Engineer: This site on the target, a CHAT domain-containing protein, mixes exposed hydrophobic side chains with charged ones. How does a 72-residue helical minibinder cover the first kind while accommodating the second?

The target sequence: MVEDESENIQRYAKHANVLMGPKATRRAVLSGLKQHPWVHLACHGRLGDKGQPFRASFELYDKPLTLLDVIRARLPNAEFAFLSACHSASGDANTRDENIHLSAAMQFCGFRSVVGTLWEMNDEDGPTISQEFYRYMFRSSERSPSFTDSAEALNHAVRAMRKAKVPIEHWVMFVHIGA

The starting binder: RPPSLPVILLIRTKRLLLEAADLEEQEEIFREVLGFLRRRLARAGPEERREIRQMIRQLRAVYEEVRRATLQ

Here is the predicted structure of the unmutated complex.
């Protein structure tokens, strides 16, 4: 799952710094966030209590990374975050709202554009949508990709998945917030 | 405030319908989204059922709007 998604991203983003398994520690991820304006998080996560989106966390190898940790790191160059995180909660109305609040909290952390999920999904959904998303983002070898294209990239990915007959449950949960 | 699922789904669906190649593809998109909503309706509690029924009505209205525009 995570390995497949990483391979799809690396196909289009040659210079991605990849942290997997034992290398995906809180310290290493925070260091990477300070160095790179784009981040893709494909991991299990936990929502915070209602009204506490900064208590949400991502499960890493050693310690959870909370959004509070991220804001404390001070990320002035942050541009784009893709959150392909699996959370334990189902897709009921409360869970959907809290996942939207998580994505909005990432904007407060400095990420101008965020793609996130509304509910926990199959391990296969992340790699498929990521592939089409980044294919669009890196479509031109002559122009640097811009985070301002992320809404269009998501639309492209959704359309590609539908054309390939992927069930709607596998792509409808991805949302874009921000620029 | 970030948008809710009903808003997101309807906006995405209308965009898919407007970008459809023909009336056949519009109908396919409509049936696909309607099928999704019906599957969720079957598992929904009372409050979510009311929300989903409203979404289905709005989906039909959007579909008819786009279909009529295409026929002109």

Analyst: Structures and binding changes here are all computed, not measured. Initially, helix 1 sets I8 and L16 against hydrophobic target residues, while its R12 hydrogen-bonds to the target backbone. Helix 2 contributes F36 and several salt bridges, and helix 3 offers glutamates to target R96.

Engineer: Would you expect E19S, in helix 1, to destabilise the complex?

Analyst: No, it is predicted to be stabilised. Serine gives up a salt bridge with target R159 but hydrogen-bonds to both R159 and N155, suggesting that a short polar group fits better. Binder I8, R12 and R15 also gain packing. E19S joins the parent sequence, our best design so far.

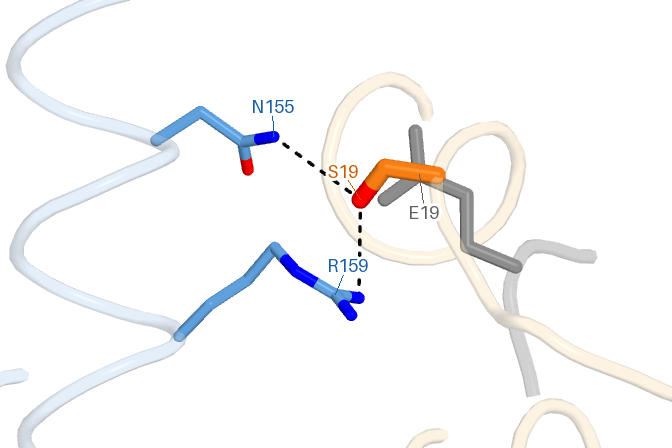
E19S beside target N155 and R159, with the old side chain gray, the new one orange and target residues blue. Here and below, any dashes link polar atoms that lie close in one sampled model; the discussion ignores those that don't recur across predictions.

Engineer: Does the L16F design bind less well than the parent sequence?

Analyst: Yes, less well, by prediction. The ring keeps leucine's contacts with target V158, R159 and W171 and adds R162, while binder R12 loses W171. It may be too bulky for this spot, so leucine stays.

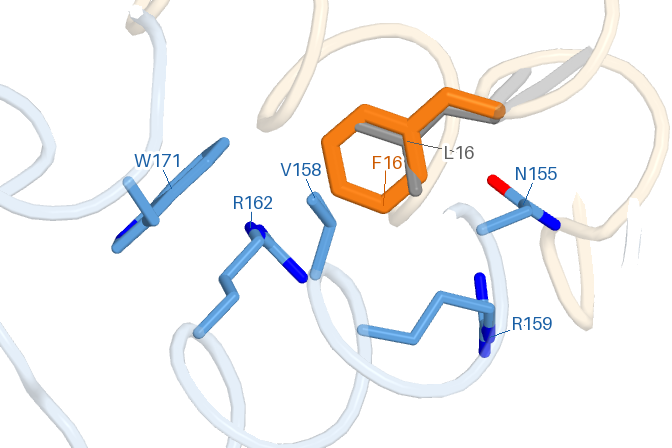
L16F among target V158, R159, R162 and W171.

Engineer: With F36E, in helix 2, is binding tightened or loosened?

Analyst: Loosened, as modelled. Phenylalanine lies against target W119, I168, E169 and V172. Glutamate loses W119 and V172 and brings negative charge near E169, whose salt bridge with binder R39 disappears. Lost hydrophobic cover and repulsion probably both matter.

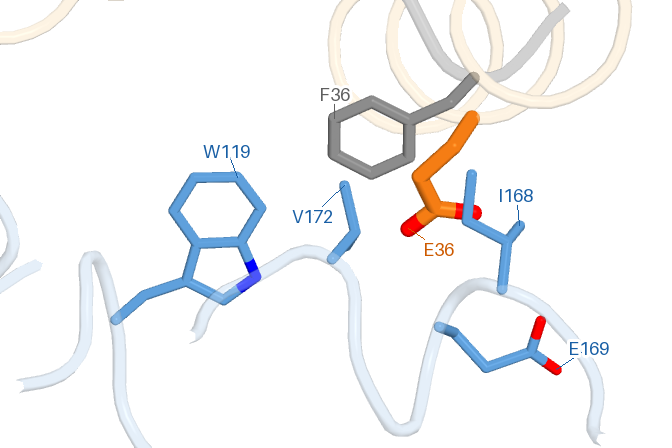
F36E with target W119, I168, E169 and V172.

Engineer: Does A20F, in the loop after helix 1, compromise binding?

Analyst: Yes, it is predicted to. Alanine only grazes target R159, whereas phenylalanine rests against it, and binder E25 loses its salt bridge to that arginine. The added packing seems a poor trade.

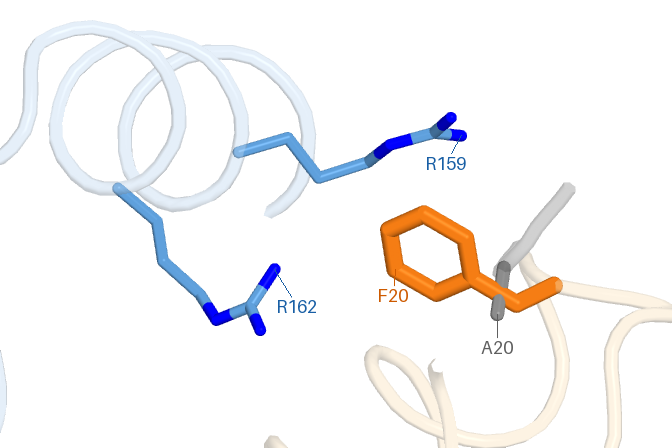
A20F near target R159 and R162.

Engineer: Does E25D, in helix 2, enhance affinity?

Analyst: No, computed affinity is comparable. Glutamate pairs with target R159 and R162, while the shorter aspartate reaches only R162, which apparently suffices. Losing the R159 bridge may therefore not fully explain A20F. The parent sequence keeps E25.

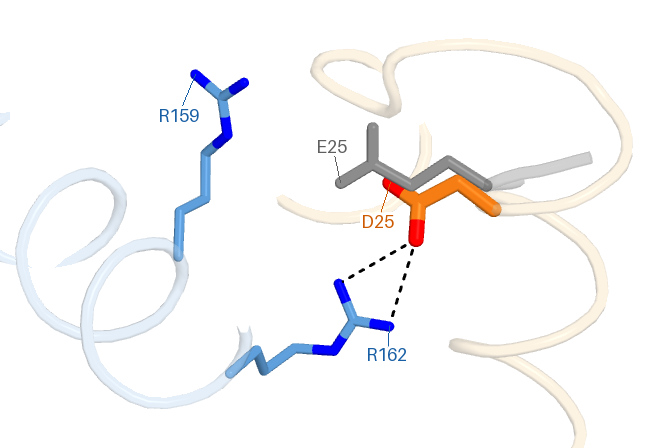
E25D facing target R159 and R162.

Engineer: Predict the consequence of L9Y, in helix 1, for target engagement.

Analyst: Probably no change in modelled engagement. Leucine skims target V172 and tyrosine skims L118, so neither appears to contribute much here. Binder R12 loses target W171 without evident cost. L9 stays.

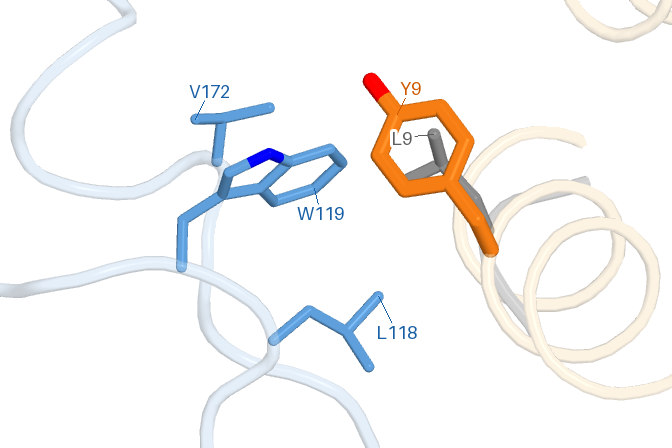
L9Y near target L118, W119 and V172.

Engineer: Would you expect V33T, in helix 2, to destabilise the complex?

Analyst: No, the prediction is a more stable complex. Threonine resembles valine in shape but replaces a methyl with a hydroxyl, and its contact with target I168 is fainter. The contacts don't explain the gain. V33T is carried forward alongside E19S.

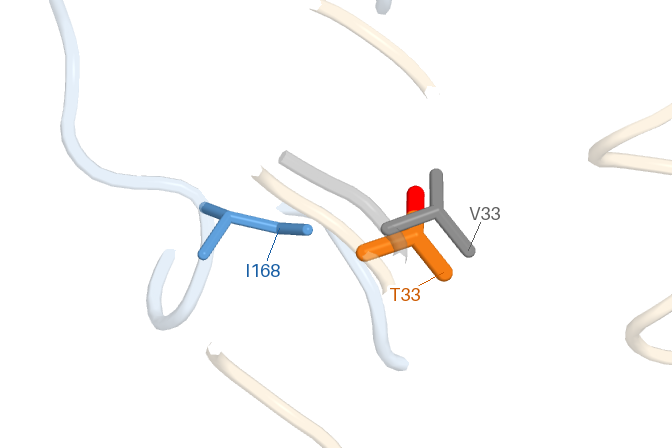
V33T beside target I168.

Engineer: Does the R15N design bind less well than this parent sequence?

Analyst: Yes, far less well, by prediction. From helix 1, arginine lies along target A151 and N155, whereas asparagine scarcely reaches N155. Arginine's long side chain probably supplies packing that a short amide cannot.

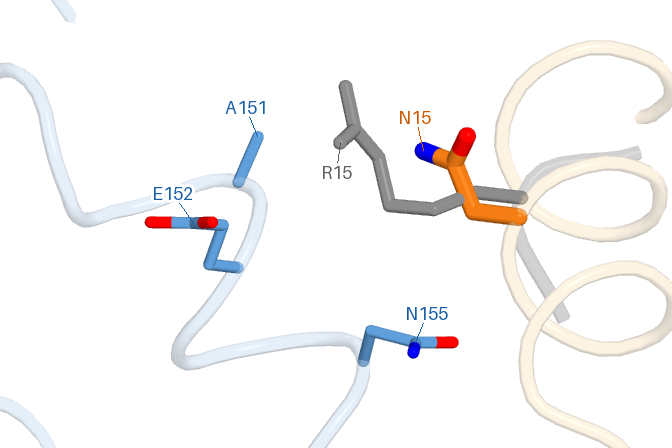
R15N with target A151, E152 and N155.

Engineer: With E51K, in helix 3, is binding tightened or loosened?

Analyst: Seemingly neither, as modelled. Reversing the charge removes a likely repulsion from target D97, but binder positions 51 and 48 both lose salt bridges to target R96. Binder L9 and M55 gain packing while P2 loses some. These effects may cancel, and E51 stays.

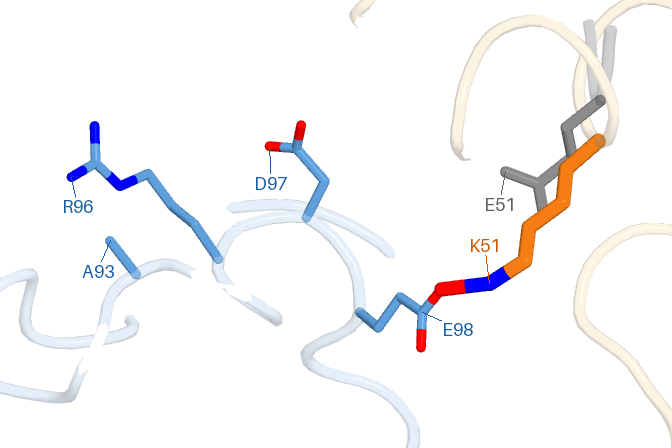
E51K near target R96, D97 and E98.

Engineer: Does S19W compromise binding?

Analyst: Yes, the predicted loss is large. Serine hydrogen-bonds to target N155 and R159, and tryptophan plausibly cannot fit the same space. This design has no reliably modelled arrangement, though, so its contacts are unknown.

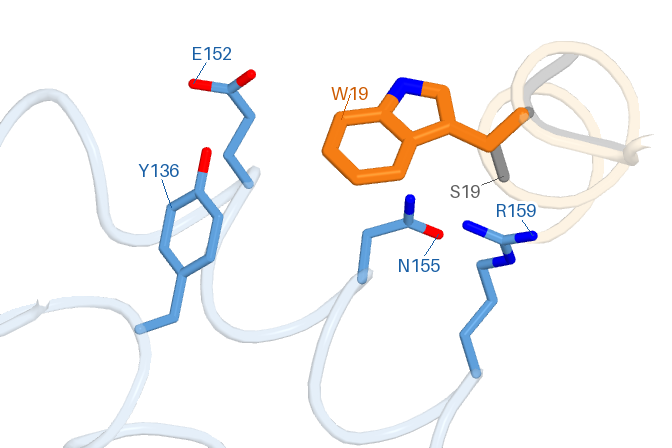
S19W with target Y136, E152, N155 and R159.

Engineer: Now that the parent sequence includes V33T, does L16F enhance affinity?

Analyst: No, predicted affinity is again diminished. The ring adds target R162 as before, and binder R12 now loses packing against both W171 and V172 on the target. Leucine appears the better fit in either background.

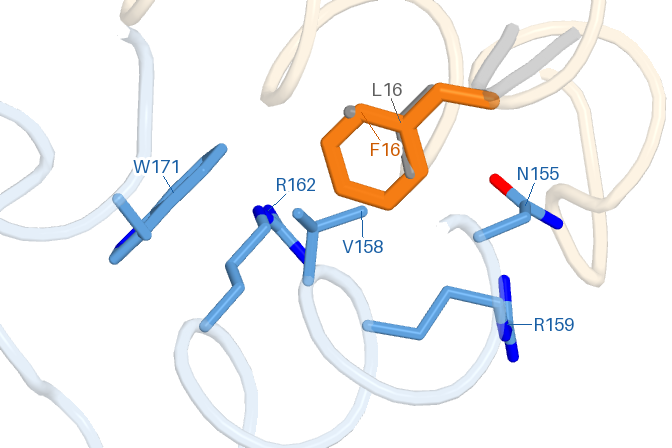
L16F beside target V158, R159, R162 and W171.

Engineer: Predict the consequence of R15W for target engagement.

Analyst: Much weaker engagement is expected. Tryptophan keeps target N155 but exchanges A151 for R159, and binder S19 loses its hydrogen bond to N155. Together with R15N, this suggests that neither polarity nor bulk replaces arginine's flexible reach. Its charge may matter too, since it pairs with target E152 in the starting design.

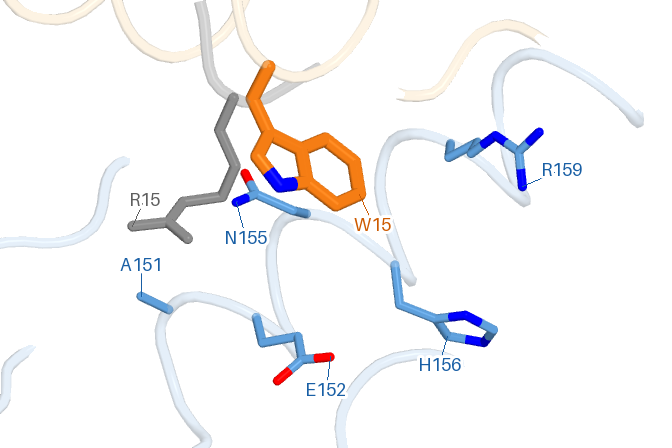
R15W among target A151, E152, N155 and R159.

Engineer: Would you expect L5P, early in helix 1, to destabilise the complex?

Analyst: No, it is predicted to be far more stable. Position 5 keeps target R96 and trades L118 for I100. Binder L9 takes up target L118, while binder L37 and M55 gain target W119, although R12 loses its W171 contact. Proline is often tolerated in a helix's first turn, and here it may help all three helices settle against the target. L5P enters the parent sequence.

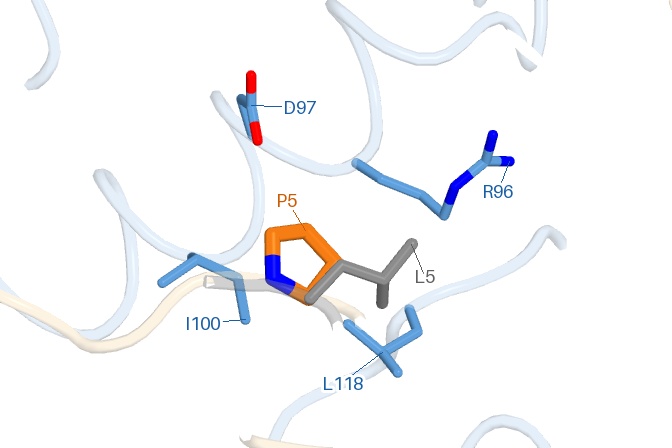
L5P with target R96, D97, I100 and L118.

Engineer: Does the P2G design bind less well?

Analyst: No, about as well, by prediction. Proline in this terminal loop touches target I100 and A104, and glycine makes no lasting contact. That packing seems dispensable, but without a gain P2 stays.

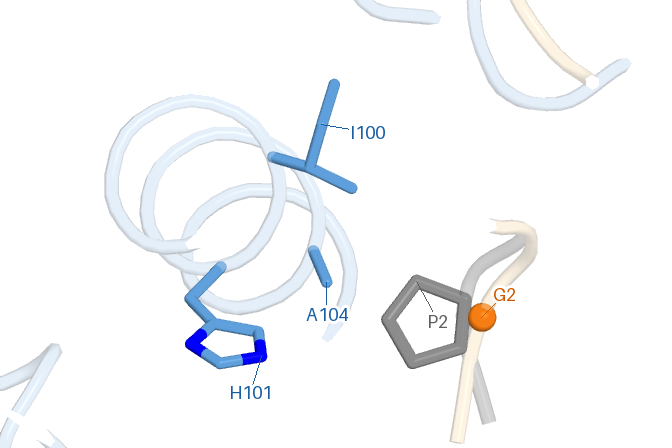
P2G near target I100, H101 and A104.

Engineer: With M55L, in helix 3, is binding tightened or loosened?

Analyst: Loosened, by the look of the prediction. Methionine reaches target W119, and the shorter, branched leucine does not. Binder L37 also loses W119, and binder R40 loses a salt bridge with target E120, so methionine may support the surrounding contacts.

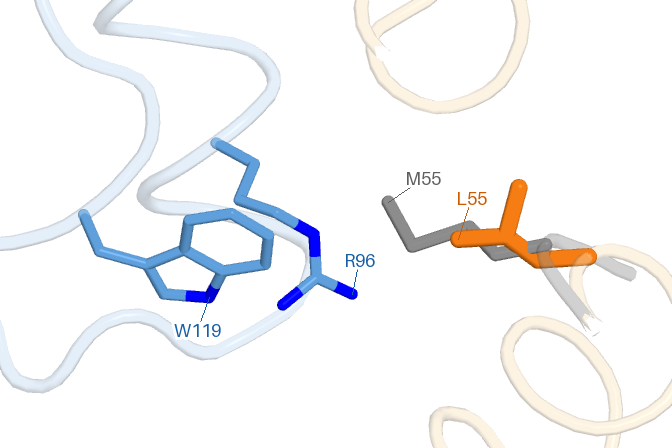
M55L beside target R96 and W119.

Engineer: Does L18E, in helix 1, compromise binding?

Analyst: No, computed binding roughly matches the parent sequence. Neither side chain consistently touches the target, which probably explains why the charge is tolerated. The mutation is not kept.

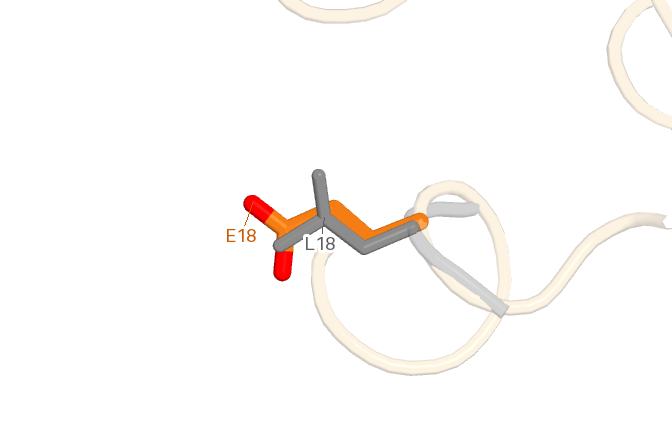
L18E, with no target residue close enough to draw.

Engineer: Which design is best overall?

Analyst: The one combining L5P, E19S and V33T. It is predicted to bind far better than the start, with a confidently modelled interface.

Its sequence: RPPSPPVILLIRTKRLLLSAADLEEQEEIFRETLGFLRRRLARAGPEERREIRQMIRQLRAVYEEVRRATLQ

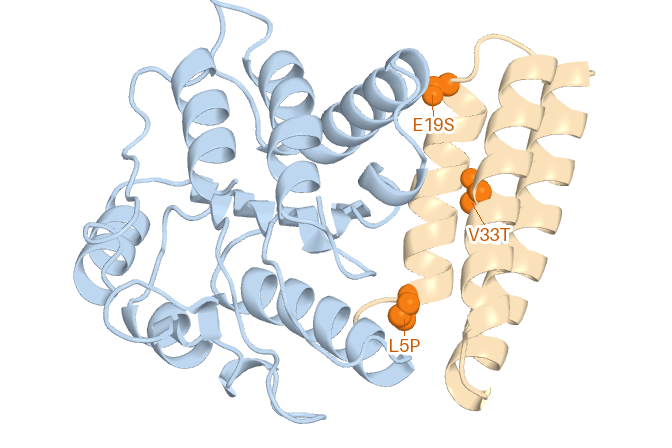
The final complex, with the target pale blue, the binder pale orange and the side chains changed by L5P, E19S and V33T as orange spheres.

Engineer: What does this target want from a binder?

Analyst: The predictions favor hydrophobic cover around target W119, with binder F36 and the long, flexible M55 accompanied by L9 and L37. They favor proline at binder position 5 and, for unclear reasons, threonine at 33. Facing target N155 and R159, they prefer arginine at 15, leucine at 16 and a small hydrogen-bonding residue at 19.

Binder I8 packing and R12 hydrogen bonds to the backbone of target V172 and F174 appear at both start and finish, though neither position is tested by mutation. Salt bridges to target R96, R162 and E169 also persist, while binder positions 2, 9, 18, 25 and 51 tolerate the mutations tried.

The predictions argue against large aromatics at binder positions 15, 16, 19 and 20, shorter side chains at 15 or 55, and negative charge at 36. Gaining a contact, as L16F and A20F do, does not by itself improve predicted binding.